User: The target is a carbonic anhydrase from an unclassified Candidatus Hydrogenedentes.

Target sequence: MPTSTFACMINCMDGRVQEAVIRHLKARLGVDFVDAVTEPGPIAHLSKGASVWVDNIKACTDVSVEKHNAKALAIVGHFDCAGNPVSKEEQVKQLHQSVQVLKEWYPHLPIYALWVNEQLEVEEIVS

Starting minibinder: GKKKKLSANERYLKRFLRYEKKYKGNPEGYQYIARAGYKLMKHAFSKKERAEVYRESPKNPKDTQKKYAEAVLKVYRKYYQ

Computed backbone of the complex, before any changes:
Amino acid sequence: MPTSTFACMINCMDGRVQEAVIRHLKARLGVDFVDAVTEPGPIAHLSKGASVWVDNIKACTDVSVEKHNAKALAIVGHFDCAGNPVSKEEQVKQLHQSVQVLKEWYPHLPIYALWVNEQLEVEEIVS
Amino acid sequence: GKKKKLSANERYLKRFLRYEKKYKGNPEGYQYIARAGYKLMKHAFSKKERAEVYRESPKNPKDTQKKYAEAVLKVYRKYYQ
Repeated sequence: MPTSTFACMINCMDGRVQEAVIRHLKARLGVDFVDAVTEPGPIAHLSKGASVWVDNIKACTDVSVEKHNAKALAIVGHFDCAGNPVSKEEQVKQLHQSVQVLKEWYPHLPIYALWVNEQLEVEEIVS
Repeated sequence: GKKKKLSANERYLKRFLRYEKKYKGNPEGYQYIARAGYKLMKHAFSKKERAEVYRESPKNPKDTQKKYAEAVLKVYRKYYQ
């Protein structure tokens, strides 16, 4: 059997943004599957420093990285986020801060910052 | 200066060096070198040495695995070879 390839998304639990991000990552990276690590507004938690929320994100992402050999990570913000009700400009700052946390944990992996807009389209945020 | 002895996890070093030799210069192979380097760093390098690897690593997704593998090798050579 051929070995399956994975990426990992750290995304909001919001059901509106799951499929768009998974399709984007499969097309962008050519992976077979996308592991989903979800919380309400994960970029708000990652940008604030240590917490039980951050510990849980790391524990779940470690499984993807270490057991599935994830080729890349994505960190995702989106419009109209109940768990993170701030402007897009603030979410972009949180995304940049979250990328730095993820680079510290997984310096060997490419990390993509993504923002899902009102039309459910994925924008790649350039650092 | 005197070279540091790695911790008891020499298995990770042997795997990293084997993959580095096998895949160096192969664009598709850097994912394997980088993963082996990550395990070596995680299990054998001190906090200071890990921070030095991070400082040497790229800021964007392009070539992350290659640049990371090179950073691990550089820190290994500086402190352990």

Model: All structures and outcomes here are computed predictions, untested by experiment.

User: The first step edits binder Tyr38 to Phe, in helix 2. Is the variant predicted to bind worse than the starting design?

Model: No, about equally. With or without the hydroxyl, the binder has no reliable placement on the target. The starting design remains the parent.

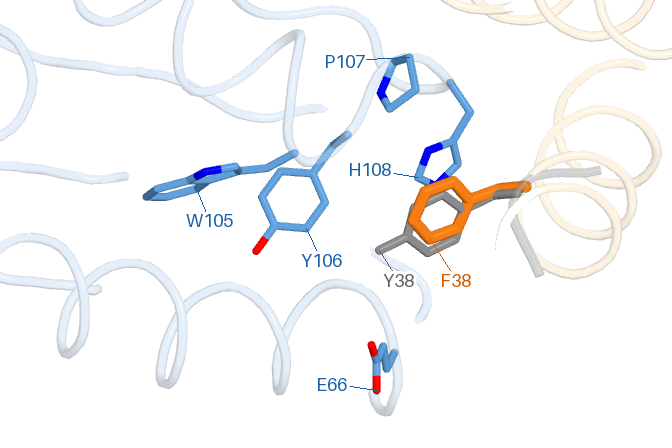
Tyr38 to Phe near target Tyr106, Pro107 and His108, with old side chains gray, new ones orange and target residues blue. Only one of the repeated predictions is pictured each time, with dashes for its possible hydrogen bonds; only those that persist from model to model count as bonds in the text.

User: Would you expect Arg35 to Met and Lys42 to Glu in helix 2, with Tyr68 to Asn in helix 4, to loosen the hold?

Model: Yes, the predicted hold loosens. Neither design docks convincingly, so contacts cannot say why. The parent stays.

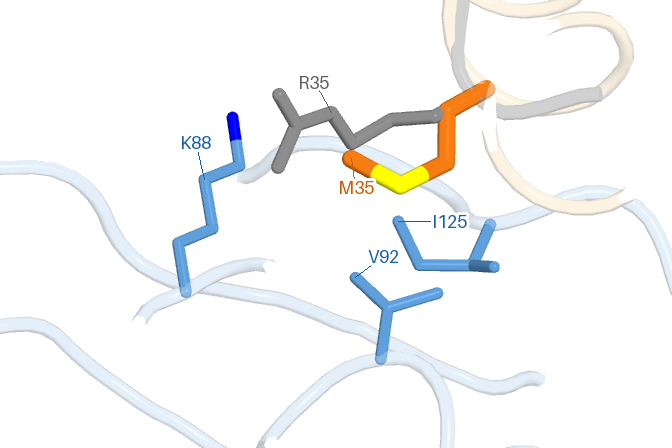
Arg35 to Met, the old binder overlaid on the new pose, with target Lys88, Val92 and Ile125.

User: Do Tyr54 to Gly in helix 3, with Ser57 to Ala and Pro61 to Ala in the following loop, make a poorer predicted binder?

Model: No, an equivalent one. These smaller side chains leave its placement uncertain, and the parent stays.

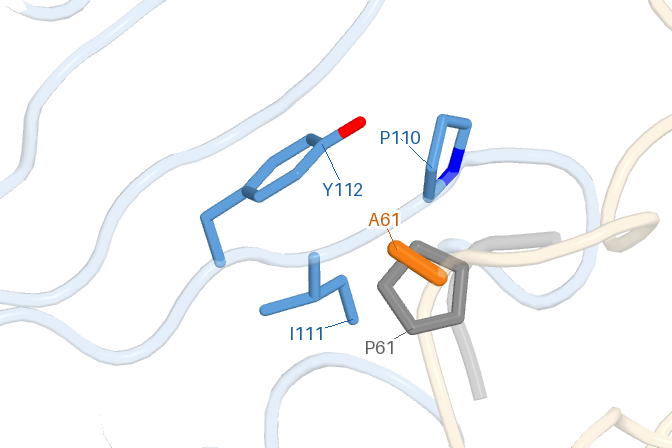
Pro61 to Ala beside target Pro110, Ile111 and Tyr112.

User: With Arg35 to Leu and Tyr54 to Arg, is predicted binding worse?

Model: No, it is better, and a defined pose appears. Leu35 rests against target Asn69. Arg54 lies against target Glu104 and Pro107, forming a salt bridge and a backbone hydrogen bond with Glu104. Arginine's long, positive side chain suits that acidic spot, though either edit could drive the gain. This becomes the parent.

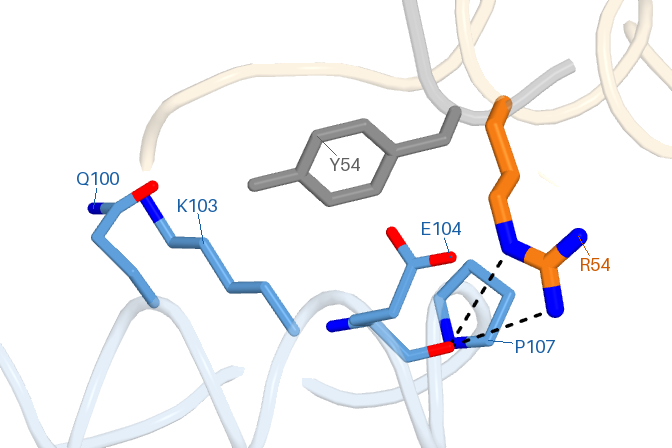
Tyr54 to Arg near target Lys103, Glu104 and Pro107.

User: Would you expect Gln31 to Asn, in helix 2, to weaken the grip?

Model: No, the modelled grip tightens. Gln31 only grazes target Asn69, whereas Asn31 hydrogen-bonds to it. One carbon shorter, the amide seems better placed. The edit is kept.

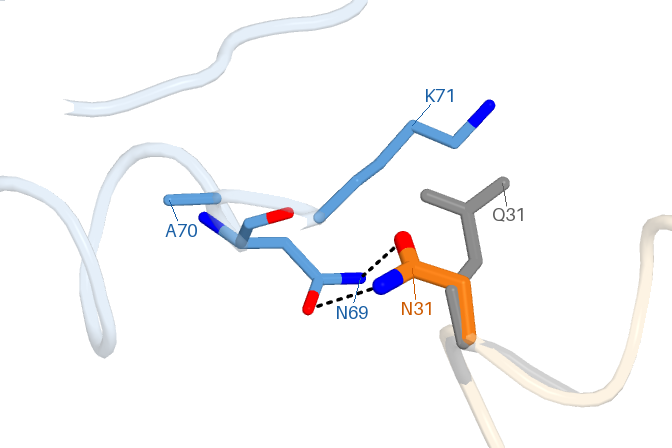
Gln31 to Asn beside target Asn69, Ala70 and Lys71.

User: Does Tyr68 to Phe give a poorer binder?

Model: No, a better one is predicted, and it becomes the parent. Both rings sit against target Pro107 and His108, so the contacts leave the gain unexplained. Perhaps the hydroxyl is costly to bury there.

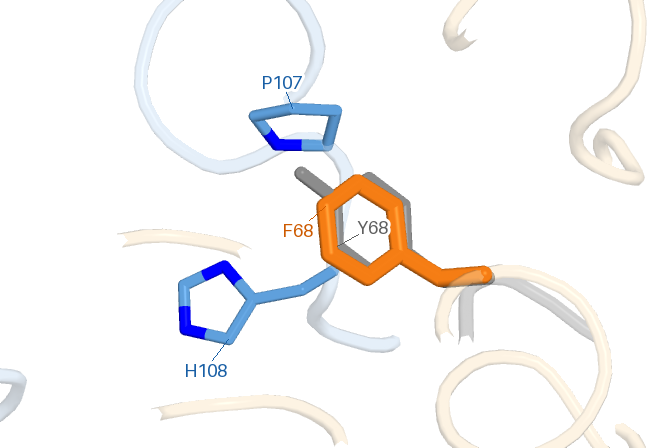
Tyr68 to Phe beside target Pro107 and His108.

User: Is binding worse with Lys42 to Ser and, in helix 4, Gln65 to Glu?

Model: Yes, far worse in the prediction, with no dependable pose. Serine cannot replace Lys42's salt bridge to target Glu66, and Glu65 adds a charge where glutamine brushes the target's His108 to Pro110 stretch. Either could be responsible. Both are dropped.

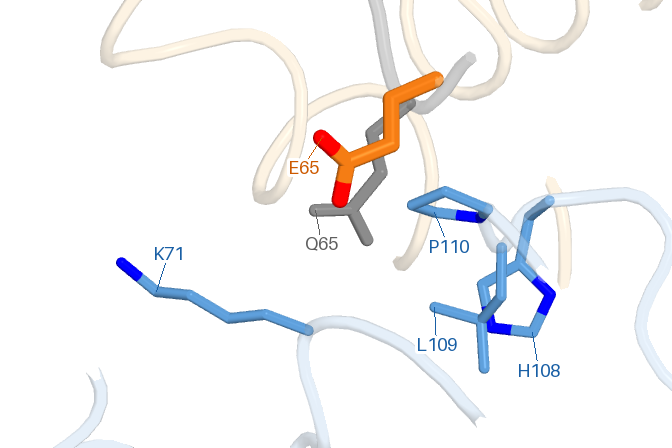
Gln65 to Glu near target Lys71, His108, Leu109 and Pro110.

User: Would Arg50 to Lys, in helix 3, loosen the hold?

Model: No, the computed hold is about the same. Both are positive, and neither touches the target consistently. Binder Arg54 gains some packing against target Glu104, without evident benefit. The parent stays.

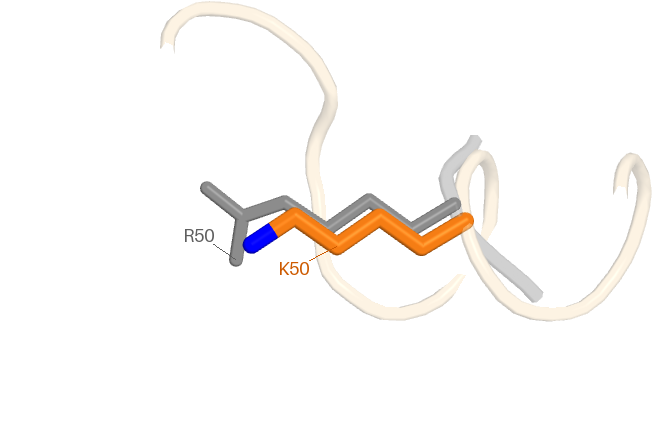
Arg50 to Lys, with no target residue close enough to draw.

User: Do Ala34 to Asp in helix 2, Pro61 to Val and Phe68 to Ile make a poorer binder?

Model: Yes, a far poorer one as modelled, and its placement becomes uncertain. In the parent, Ala34 and Phe68 both meet target His108, while Pro61 skims target Pro110 and Tyr112. Burying a charge or losing the ring could hurt, but the effects cannot be separated. None is kept.

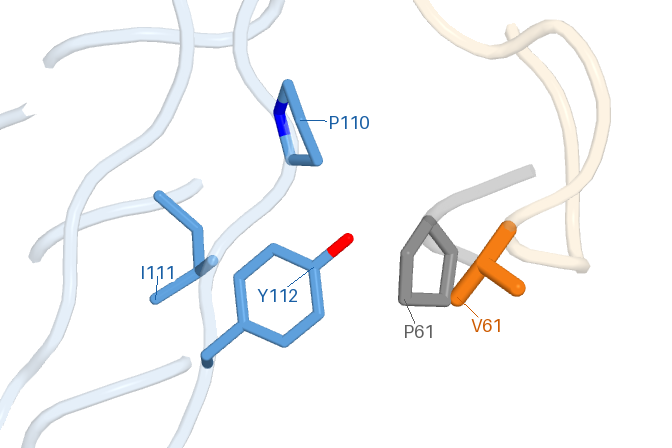
Pro61 to Val, overlaid on the parent's pose, near target Pro110, Ile111 and Tyr112.

User: Is binding worse with Leu35 to Ile, Lys42 to Ala and Arg54 to Asn?

Model: Yes, it is predicted to be far worse, without a settled pose. The parent's salt bridges to target Glu66 and Glu104 both lose their positive partner, a plausible cause, although isoleucine may also fit target Asn69 less well. The parent stays.

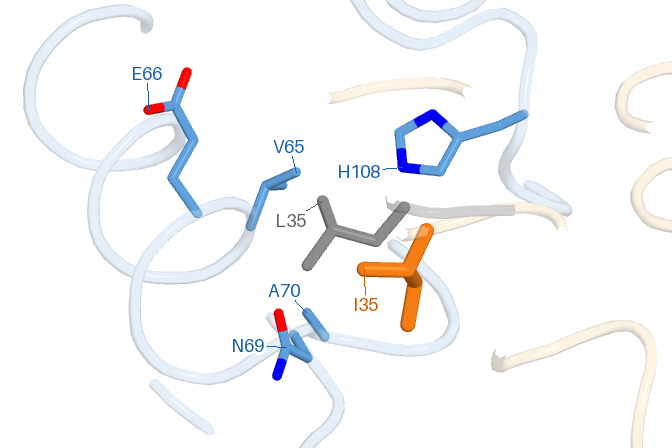
Leu35 to Ile near target Glu66, Asn69 and His108.

User: Would you expect Ser57 to Val and Lys62 to Glu in the loop, with Thr64 to Val in helix 4, to loosen the hold?

Model: No, the predicted hold tightens. Val64 keeps threonine's packing against target Leu109 and Pro110 and adds His108; a methyl in place of a hydroxyl plausibly suits this largely nonpolar patch. Val57 now grazes target Pro107, while position 62 still makes no lasting contact. All three carry forward, with individual credit unresolved.

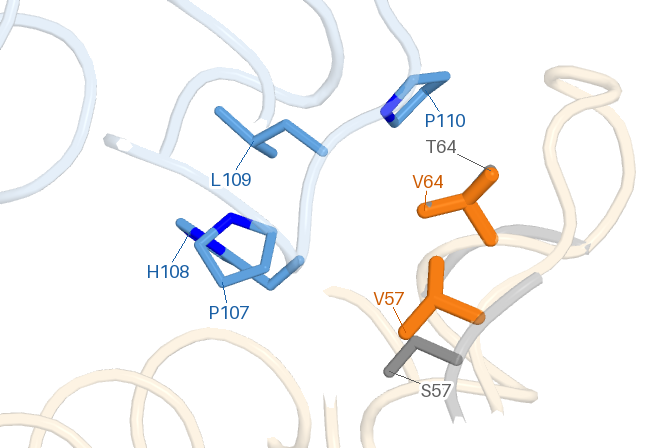
Thr64 to Val and Ser57 to Val along target Pro107, His108, Leu109 and Pro110.

User: Do Asn31 to Tyr and Phe68 to Tyr give a poorer binder?

Model: Yes, a far poorer predicted binder. Tyr31 hydrogen-bonds to target Asn69's backbone and leans on target Lys71, while Tyr68 retains phenylalanine's contacts. Binder Tyr38 gains a hydrogen bond to target Glu66 but leaves Tyr106 and Pro107, and binder Ala34 leaves target His108. Helix 2 apparently shifts, and the restored hydroxyl at 68 was already disfavored. Neither edit is kept.

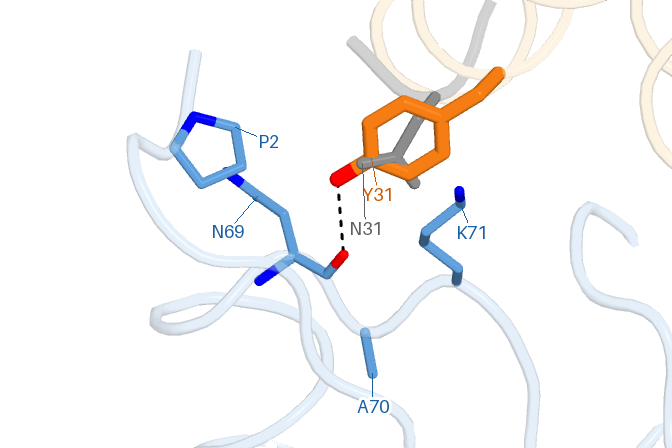
Asn31 to Tyr near target Asn69, Ala70 and Lys71.

User: Is binding worse with Met41 to Glu, in helix 2?

Model: No, predicted binding improves. Met41 packs against target Pro107, which Glu41 hardly reaches, while binder Tyr38 gains packing against target Glu66. That adjustment may help, but the contacts offer no clear explanation. This becomes the parent.

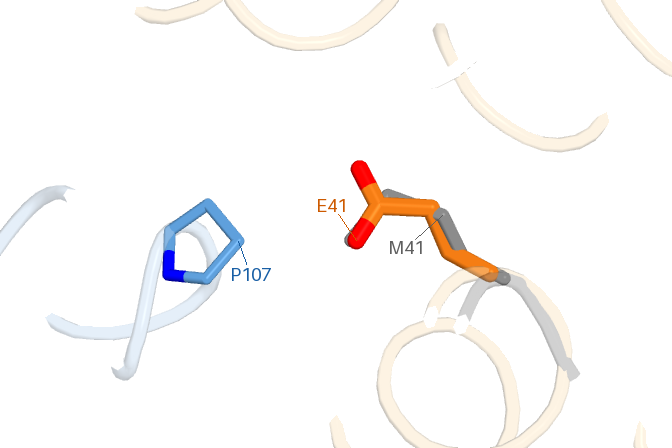
Met41 to Glu beside target Pro107.

User: Would Ala34 to Tyr, Arg54 to Leu and Gln65 to Trp weaken the grip?

Model: Yes, the modelled grip is far weaker, with no trustworthy pose. Large rings may crowd target His108 and Pro110, where Ala34 and Gln65 respectively fit, and leucine cannot make Arg54's hydrogen bond to target Glu104. All are dropped.

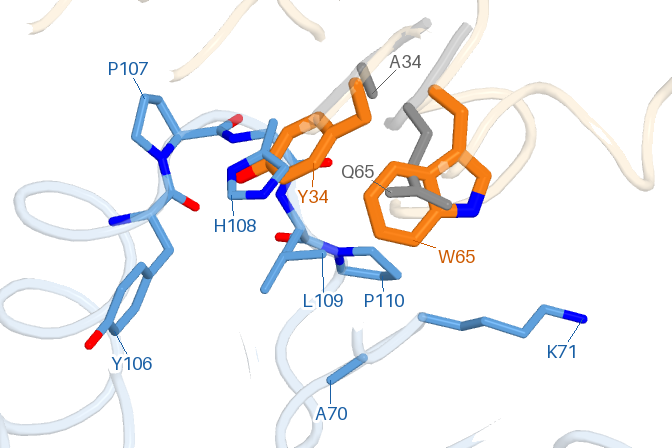
Gln65 to Trp and Ala34 to Tyr, overlaid on the parent's pose, near target His108, Leu109 and Pro110.

User: Do Lys59 to Arg, in the loop, and Val64 to Ile make a poorer binder?

Model: Yes, a poorer one is predicted. Position 59 loses its backbone hydrogen bond to target Lys103, Ile64 no longer meets target His108, and binder Pro61 comes off target Tyr112. The larger side chains may displace the loop. The parent stays.

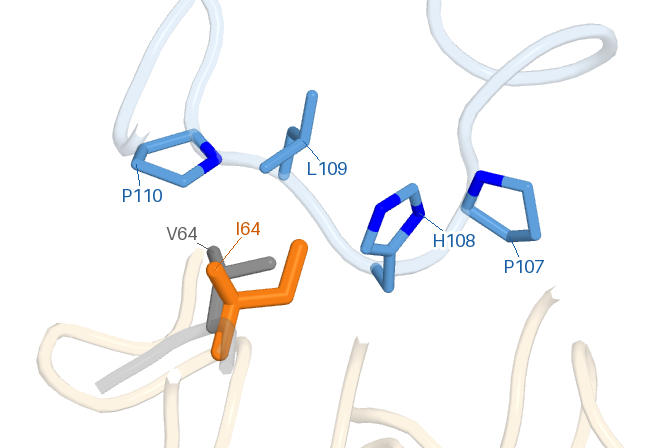
Val64 to Ile beside target Pro107, His108, Leu109 and Pro110.

User: Is binding worse with Leu35 to Gly, Lys42 to Arg and Lys59 to Asp?

Model: Yes, computed binding is worse. Gly35 gives up leucine's packing against target Asn69, and binder Asn31's hydrogen bond moves to that residue's backbone. Arg42 loses the salt bridge to target Glu66 while staying near the like-charged target Lys58. Asp59 trades the backbone hydrogen bond to target Lys103 for a salt bridge, which apparently cannot offset the losses. The parent stays.

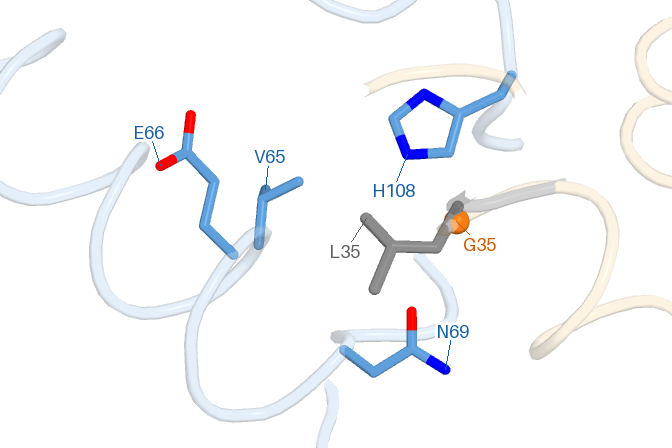
Leu35 to Gly near target Glu66, Asn69 and His108.

User: Which design is best overall?

Model: The parent formed by Met41 to Glu, predicted to bind far better than the start, with a confident interface.

Its sequence: GKKKKLSANERYLKRFLRYEKKYKGNPEGYNYIALAGYKLEKHAFSKKERAEVRREVPKNPEDVQKKFAEAVLKVYRKYYQ

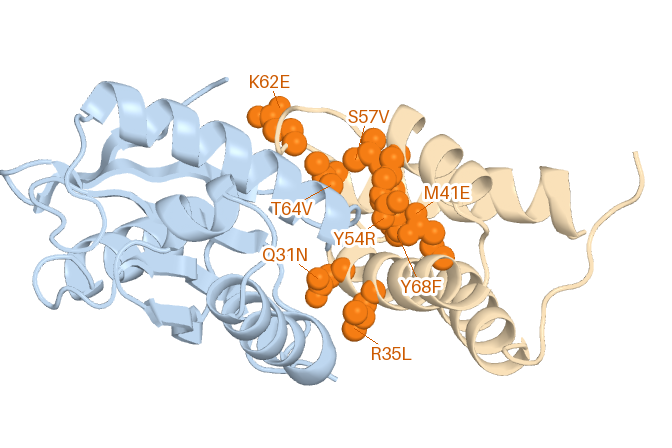
The final complex, target pale blue and binder pale orange, with side chains changed from the start as orange spheres.

User: What does this target want from a binder?

Model: The predictions favor close, mostly nonpolar packing along the target's Tyr106 to Pro110 loop: a small Ala34, aromatic Tyr38 and Phe68, and a compact Val64, with Gln65 against target Pro110 and Pro61 against target Tyr112.

Around that patch, they favor the short amide of Asn31 and the nonpolar Leu35 at target Asn69, positive Lys42 and Arg54 facing target Glu66 and Glu104, and Lys59's backbone bonded to target Lys103. Glutamate is preferred over methionine at binder position 41, for unclear reasons.

They disfavor a hydroxyl on the binder's ring at 68. From combined edits, and so less certainly, they also argue against bulk at binder positions 31, 34, 64 and 65, negative charge at 34 or 65, and giving up Lys42 or Arg54.